# Nanobody mutations against a pyrin domain-containing protein from Salmoninae

Target sequence: MIIVVFHCLDVSRSYNAWIGILRRLLATLEELVTDELKMFQWFLNQNVLEGFSSIPSSRLENADRQDTVDKMVETYGPEGAVKISLEILRKMDQNNLAENLIICP

Starting nanobody, numbered sequentially along the chain, as is the target: QVQLQESGGGLVQAGGSLRLSCAASGSSISTYAVGWYRQAPGKQRELVAVIVVGFTNYADSVKGRFTISRDNAKNTVYLQMDSLRPEDTAVYYCNAADAYRGGADYWGQGTQVTVSS

Structure prediction before any mutation:
Amino acid sequence: MIIVVFHCLDVSRSYNAWIGILRRLLATLEELVTDELKMFQWFLNQNVLEGFSSIPSSRLENADRQDTVDKMVETYGPEGAVKISLEILRKMDQNNLAENLIICP
Amino acid sequence: QVQLQESGGGLVQAGGSLRLSCAASGSSISTYAVGWYRQAPGKQRELVAVIVVGFTNYADSVKGRFTISRDNAKNTVYLQMDSLRPEDTAVYYCNAADAYRGGADYWGQGTQVTVSS
Repeated sequence: MIIVVFHCLDVSRSYNAWIGILRRLLATLEELVTDELKMFQWFLNQNVLEGFSSIPSSRLENADRQDTVDKMVETYGPEGAVKISLEILRKMDQNNLAENLIICP
Repeated sequence: QVQLQESGGGLVQAGGSLRLSCAASGSSISTYAVGWYRQAPGKQRELVAVIVVGFTNYADSVKGRFTISRDNAKNTVYLQMDSLRPEDTAVYYCNAADAYRGGADYWGQGTQVTVSS
């Protein structure tokens, strides 16, 4: 996984990199059908992901895919949101989506 | 459609402070990427601060002096400018674009900031 150090980039490059991450995360969650999105959100609520605090159910209630990305990036920051998404996708056996999310081509 | 209006510019002595506002109307910009740009006479417009969900950053020339923030209840983004220098003199513009979907950018008309020695 490529970790982008946003504070080391100039403001224009970091902005473009961050927009790319948001769009890639959203595109990844848009590949999930409704039941899969609910499972993804269930993992975010569970205290079983090493190194990540859970997101309370109230914060994810009726969350669509974009809301879910918003909550992940607000809670975990740019690197954390990608890391936790990869962990959850792999736990869901969504290995193709996990590979597509990896930023390093 | 989003319409942006900057305010809060003016004349200030070096070392002083100003707070710029970028008020949005038409639609919420809570999920938008918002940037503050400035353009001094004879120079290219430059990005000085950006706020996106989960991320803020600044041009090196303003780090530690400028702070961008967002108030979603007022549909407004702010630029707090402290320790102002004559080199900060410019027209300041806000720009907003949908962070997730892309599409057209929206620009305000600008507000003049003048810092005297």

All structures and outcomes described here are computational predictions, not measurements.

## 1. Val53→Phe

In the starting design, which is the first reference, CDR2 residue Val53 packs against the target's Asp70, Val73 and Glu74 and makes a backbone hydrogen bond to its Trp18. Introduced into the reference, Val53→Phe produces a predicted loss in binding and is dropped.

Phe53 covers the same patch, but the hydrogen bond disappears, and the binder's Phe55 leaves target Phe6 and Ser14 for Gly77. In this pose, the ring seems to displace its neighbours without reaching new surface itself.

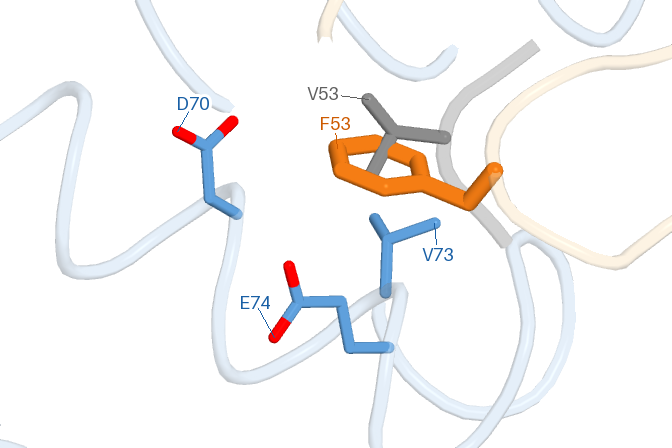
Val53→Phe beside target Asp70, Val73 and Glu74, with the old side chain in gray, the new in orange and target residues in blue. The close-ups each come from a single predicted structure, whose polar contacts are dashed; the discussion ignores those that don't recur across predictions.

## 2. Gly102→Asp

Gly102, in CDR3, only grazes the target's Arg23. Once Gly102→Asp is made, the predicted interaction is essentially preserved, and the reference stands.

Asp102 forms a salt bridge with Arg23, to which the binder's Arg101 adds a backbone hydrogen bond. Pairing charges may merely repay the cost of stripping water from them.

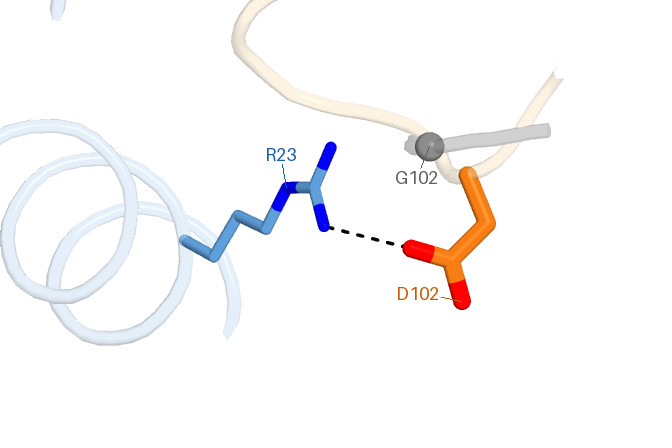
Gly102→Asp beside target Arg23.

## 3. Ala99→Tyr

The backbone of CDR3 residue Ala99 hydrogen-bonds to target Arg23. Relative to the reference, Ala99→Tyr makes the modelled interaction weaker, so alanine stays.

Tyr99 keeps that bond, lies against target Ile19 and Leu22, and hydrogen-bonds to Asp70. However, the binder's Val53 loses its bond to Trp18, and its Phe55 leaves Phe6 and Ser14. The added bulk probably gains local contacts at the expense of the fit of CDR2.

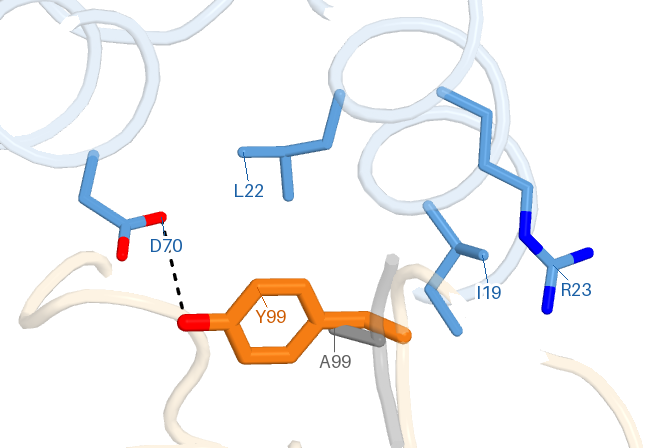
Ala99→Tyr with target Ile19, Leu22, Arg23 and Asp70.

## 4. Tyr100→Asn

Tyr100 of CDR3 rests against the target's Leu22, Leu26, Gln66, Val69 and Asp70, and also hydrogen-bonds to Asp70. When Tyr100→Asn is introduced, the predicted complex is far weaker, and the mutation is discarded.

No reliable pose emerges, so new contacts cannot be described. Tyrosine is likely an anchor, its ring bridging nonpolar side chains from two helical stretches of the target. Asparagine is too short and polar to do the same.

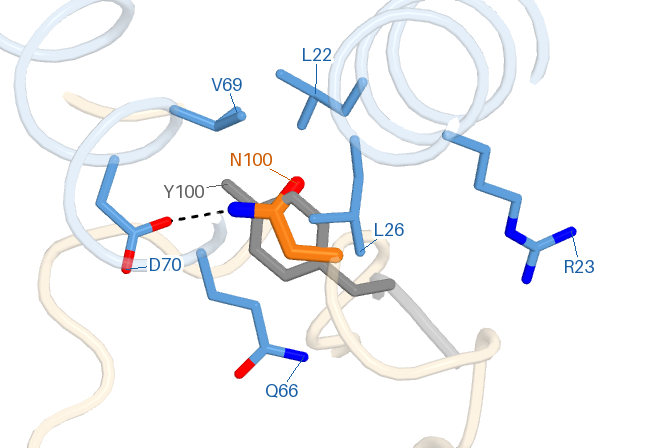
Tyr100→Asn with target Leu22, Arg23, Leu26, Gln66, Val69 and Asp70.

## 5. Asp98→Ser

Asp98, also in CDR3, makes a backbone hydrogen bond to target Arg23. Against the target, Asp98→Ser makes for a much worse predicted binder, and aspartate is retained.

Ser98 scarcely reaches Arg23, while the binder's Val53 loses its bond to Trp18 and Phe55 leaves Ser14. These changes do not readily explain so large a loss. The aspartate side chain may help to shape CDR3, or its charge may suit the nearby arginine.

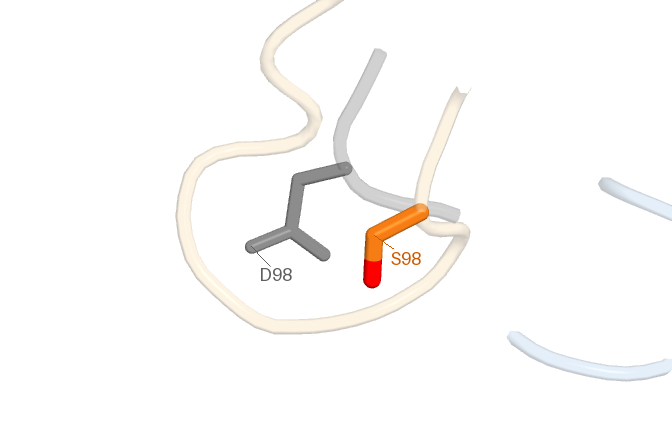
Asp98→Ser, with no target residue near enough to be drawn.

## 6. Val52→Leu + Phe55→Tyr + Ala97→Val

In CDR2, Val52 contacts target Tyr15, Trp18 and Ile19, and Phe55 contacts Phe6, Ser14 and Trp18. Ala97 of CDR3 has no consistent partner. Introduced together, these mutations produce a predicted gain in binding, and the candidate becomes the reference.

The pose shifts. Leu52 touches Tyr15, Trp18 and now Leu22, Tyr55 lies against Trp18, Val73, Gly77 and Pro78, and Val97 brushes Ile19. The binder's Val53 loses Trp18 and Val73, and its Asn57 trades a hydrogen bond to Ser14 for packing on Trp18. The larger side chains plausibly fit this mostly nonpolar surface better, although no single mutation can be credited.

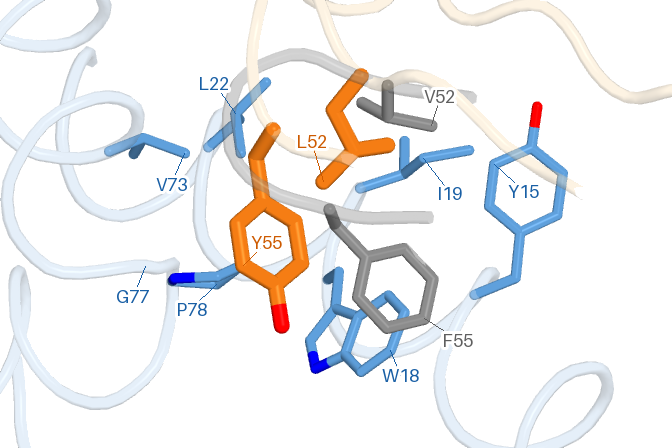
Phe55→Tyr and Val52→Leu with target Tyr15, Trp18, Ile19, Leu22, Val73, Gly77 and Pro78.

## 7. Gly103→Ala

Gly103, in CDR3, makes no lasting contact with the target. Once Gly103→Ala is made, the predicted interaction is undermined, and glycine stays.

Ala103 is equally detached. The binder's Arg101 gains a salt bridge to target Glu30 and Gly102 a backbone bond to Arg23, while Leu52 loses Tyr15. The contacts give no clear explanation, but the loop may need a backbone conformation that glycine adopts more easily.

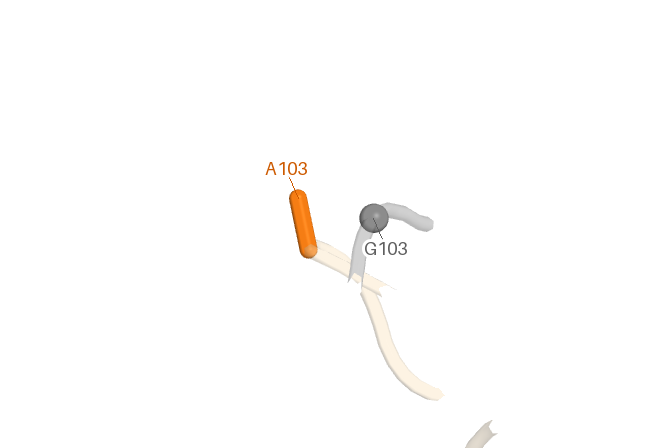
Gly103→Ala, with no target residue within drawing distance.

## 8. Leu52→Ser

The binder's Leu52 sits among target Tyr15, Trp18 and Leu22. Relative to the reference, Leu52→Ser makes the computed interaction far weaker and is rejected.

Ser52 retains only Trp18. The binder's Tyr55 leaves Val73 and Gly77, hydrogen-bonding instead to Ser14 and the backbone of Tyr15. A small polar side chain probably leaves a hydrophobic hollow underfilled, and the new bonds do not appear to compensate.

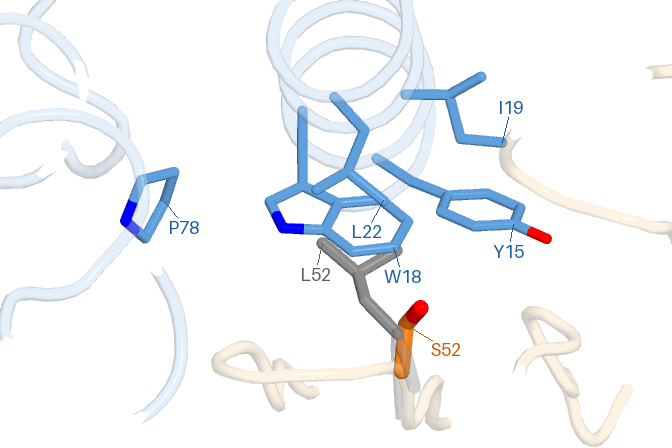
Leu52→Ser with target Tyr15, Trp18, Ile19, Leu22 and Pro78.

## 9. Gly35→Tyr + Val50→Ile + Leu52→Ile

Gly35 of CDR1 skims target Tyr15, Val50 of CDR2 packs against it, and Leu52 spans Tyr15, Trp18 and Leu22. When these mutations are introduced, the modelled complex is much weaker, and none is kept.

Tyr35 contacts Tyr15 and Ile19, Ile50 moves to Trp18, and Ile52 holds only Leu22. The binder's Ala33 also loses Tyr15. Crowding around that target ring is a plausible cause, but the individual effects cannot be separated.

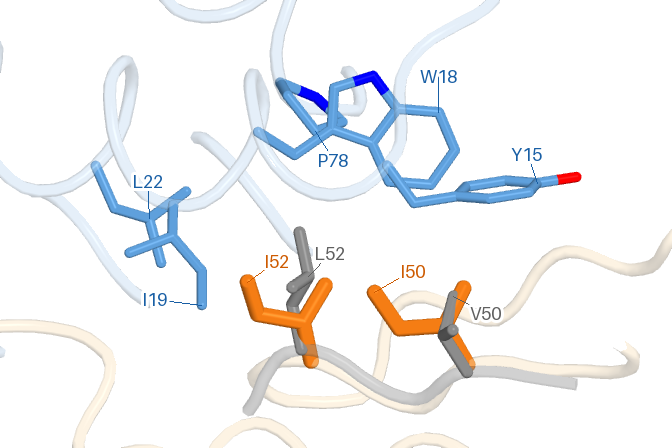
Leu52→Ile and Val50→Ile with target Tyr15, Trp18, Ile19, Leu22 and Pro78.

## 10. Ala33→Gly + Leu52→Arg + Asn57→Phe

Ala33 of CDR1 contacts target Tyr15 and Ile19. In CDR2, Leu52 contacts Tyr15, Trp18 and Leu22, and Asn57 contacts Trp18. Against the target, this combination makes for a far worse predicted binder and is abandoned.

The complex cannot be modelled with confidence. Placing a charged arginine among hydrophobic residues is a likely liability, although the methyl group lost at 33 and the ring added at 57 could also contribute.

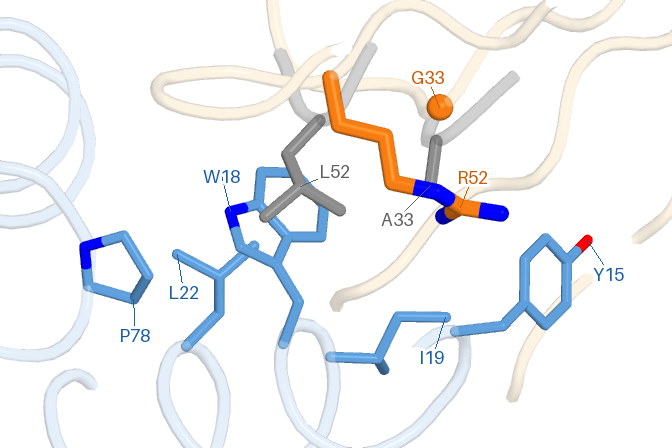
Leu52→Arg and Ala33→Gly with target Tyr15, Trp18, Ile19, Leu22 and Pro78.

## 11. Val50→Leu + Leu52→Ile + Gly102→Ser

The binder's Val50 rests on target Tyr15, Leu52 on Tyr15, Trp18 and Leu22, and Gly102 lies at the edge of Arg23. Introduced into the reference, the mutations produce a large predicted loss in binding and are not carried forward.

Leu50 spreads over Val11, Tyr15 and Trp18, Ile52 keeps Trp18 and Leu22, and Ser102 remains marginal. This candidate and candidate 9 both enlarge residue 50 and put a β-branched isoleucine at 52. Shape may therefore matter as much as hydrophobicity, though neither change is tested alone.

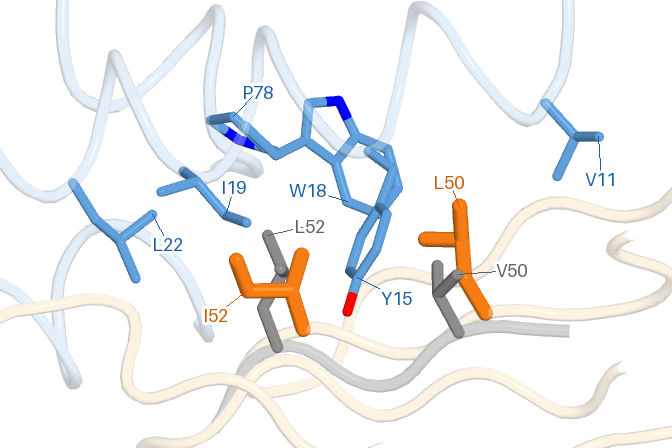
Leu52→Ile and Val50→Leu with target Val11, Tyr15, Trp18, Ile19, Leu22 and Pro78.

## 12. Val53→Phe

In the current reference, the binder's Val53 packs only against target Asp70. Once Val53→Phe is made, the predicted interaction is strengthened, and this candidate becomes the reference.

Phe53 extends across Asp70, Val73 and Glu74. In CDR1, Thr31 meets Asp70, and the backbones of Ala33 and Gly35 hydrogen-bond to Tyr15. The gain comes despite lost contacts between the binder's Leu52, Tyr55 and Asp98 and the target's Tyr15, Val73 and Arg23, respectively.

The contrast with candidate 1 probably reflects the shifted pose. There, valine already covered this patch and had a hydrogen bond to lose, whereas here the ring recovers vacated surface.

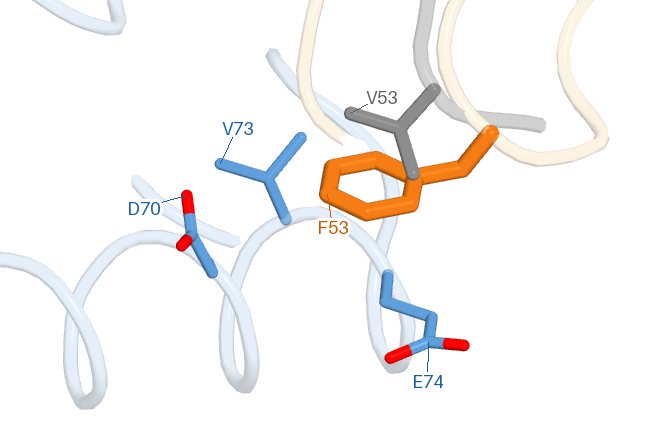
Val53→Phe with target Asp70, Val73 and Glu74, the old binder superimposed on the new pose.

## 13. Ala104→Ile

Ala104, in CDR3, has no stable contact with the target. Relative to the reference, Ala104→Ile makes the predicted interaction neither stronger nor weaker, so alanine stays.

Ile104 also remains clear of the target, although the binder's Val97 gains contact with Tyr15. Extra hydrophobic surface presumably offers little when it has nothing to cover.

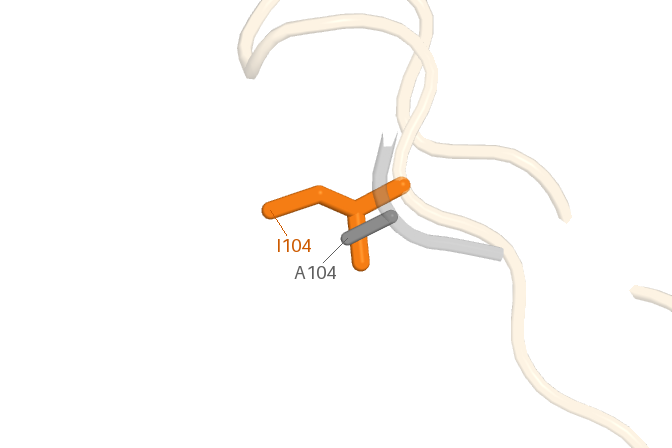
Ala104→Ile, with no target residue close enough to appear.

## 14. Ala33→Pro

The binder's Ala33 packs against target Tyr15 and Ile19, and its backbone hydrogen-bonds to Tyr15. When Ala33→Pro is introduced, the modelled complex is tighter, giving a new reference.

Pro33 preserves these interactions and also reaches Leu22. The binder's Val97 gains Tyr15, while Tyr55 loses a hydrogen bond to the backbone of Thr75. Proline's compact ring likely fills the space against the target helix and may also stiffen CDR1.

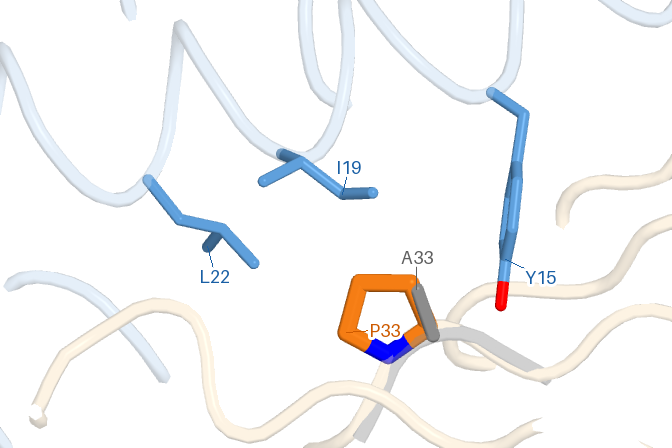
Ala33→Pro with target Tyr15, Ile19 and Leu22.

## 15. Phe53→Tyr

The binder's Phe53 lies across target Asp70, Val73 and Glu74. Against the target, Phe53→Tyr makes for an essentially unchanged predicted binder, and phenylalanine is retained.

Tyr53 keeps Val73 and Glu74 and hydrogen-bonds to the backbone of Asp70. Meanwhile, the binder's Tyr55 loses packing on Glu74, and Tyr100 on Asp70. The new bond and the lost packing may roughly cancel.

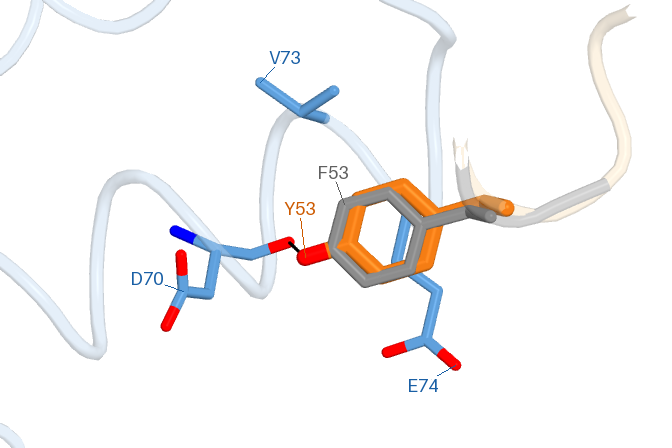
Phe53→Tyr with target Asp70, Val73 and Glu74.

## 16. Ala59→Leu

Ala59, in CDR2, makes only glancing contact with target Val11. Introduced into the reference, Ala59→Leu produces no net change in predicted binding and is not adopted.

Leu59 does pack against Val11, but this peripheral contact probably buries too little surface to matter.

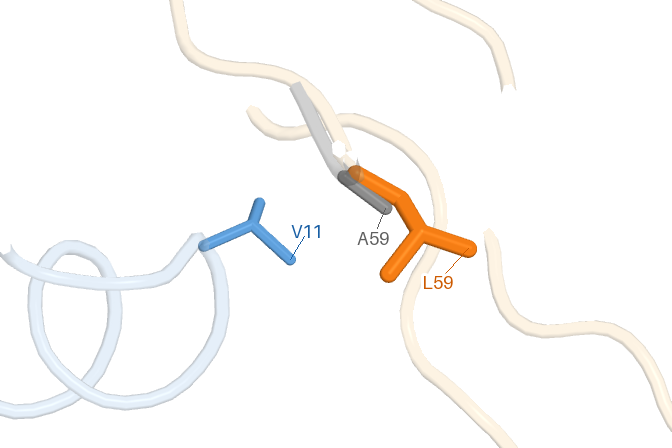
Ala59→Leu beside target Val11.

## 17. Thr31→Asn + Phe53→Asn + Thr56→Leu

Thr31 of CDR1 contacts target Asp70. In CDR2, Phe53 covers Asp70, Val73 and Glu74, and Thr56 just brushes Trp18. Once these mutations are made, the computed interaction is undermined, and the reference stands.

Asn31 and Leu56 behave much like their predecessors, but Asn53 hardly reaches Val73 and Glu74. The binder's Tyr55 also loses its packing and hydrogen bond with Glu74. Removal of the ring at 53 is the likeliest cause, although the candidate does not isolate it.

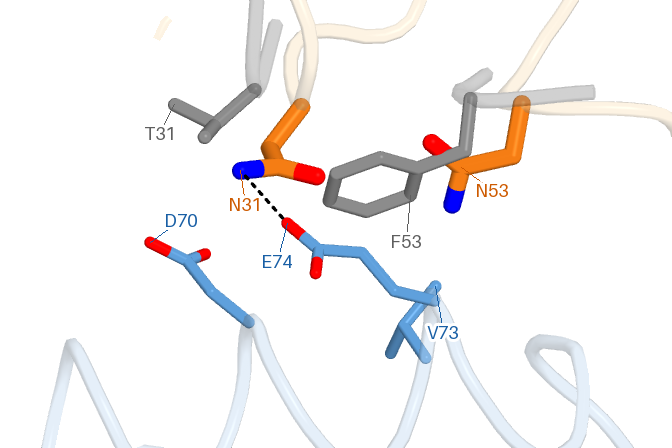
Thr31→Asn and Phe53→Asn with target Asp70, Val73 and Glu74.

## 18. Pro33→Lys

The binder's Pro33 fits against target Tyr15, Ile19 and Leu22, with a backbone hydrogen bond to Tyr15. Relative to the reference, Pro33→Lys makes the predicted interaction far weaker, so proline stays.

No dependable pose is found. A long, charged side chain is probably incompatible with a close, nonpolar site that accommodates alanine and proline.

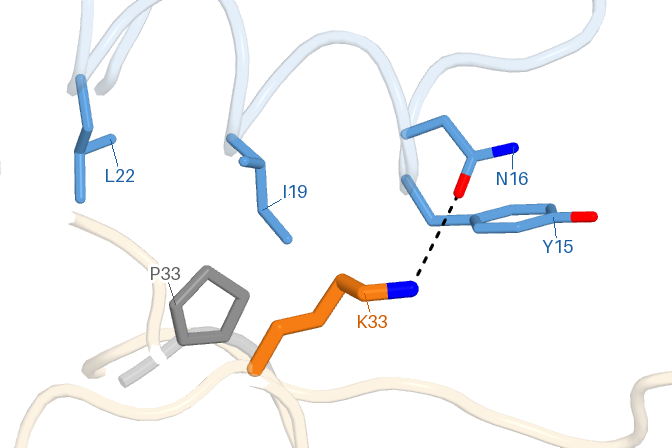
Pro33→Lys with target Tyr15, Asn16, Ile19 and Leu22.

## The final design and what the target favors

The best design overall is candidate 14, which carries Ala33→Pro + Val52→Leu + Val53→Phe + Phe55→Tyr + Ala97→Val. It is predicted to bind far better than the starting nanobody, and its interface is modelled with confidence.

Final sequence: QVQLQESGGGLVQAGGSLRLSCAASGSSISTYPVGWYRQAPGKQRELVAVILFGYTNYADSVKGRFTISRDNAKNTVYLQMDSLRPEDTAVYYCNAVDAYRGGADYWGQGTQVTVSS

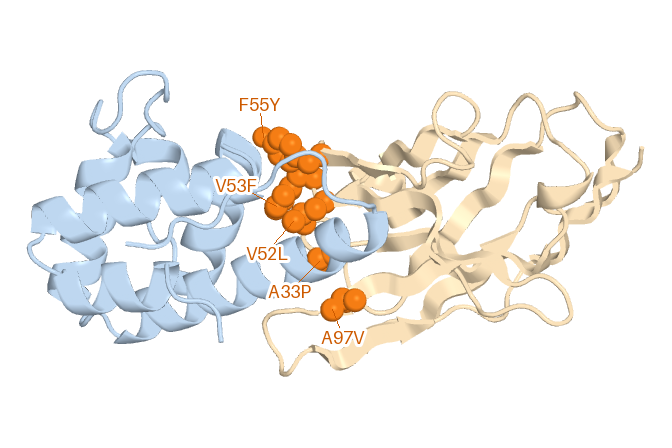
The final complex, with the target in pale blue, the binder in pale orange and the side chains that differ from the start as orange spheres.

The predictions favor close, nonpolar packing on the target's helical face at Tyr15, Trp18, Ile19 and Leu22. The binder supplies this with a compact proline at 33, leucine at 52, valines at 50 and 97, and framework Leu47. The backbones of its Pro33 and Gly35, along with Asn95, hydrogen-bond to Tyr15, while Asn57 bonds to Ser14 and the backbone of Leu9.

The target's stretch from Gln66 to Pro78 favors aromatic partners. The binder's Tyr100 links it to Leu22 and Leu26 and hydrogen-bonds to Asp70. Tyr55 spans Trp18, Glu74, Gly77 and Pro78, and either phenylalanine or tyrosine serves at 53 once the pose has shifted. Within CDR3, the predictions also favor keeping Asp98, a small residue at 99 and glycine at 103.

The changes they disfavor are a long, charged residue at 33, small polar residues at 52 or 100 and, less certainly, arginine or isoleucine at 52 and extra bulk at 35 or 50. A salt bridge from 102 or a larger hydrophobic residue at 59 or 104 brings no predicted benefit.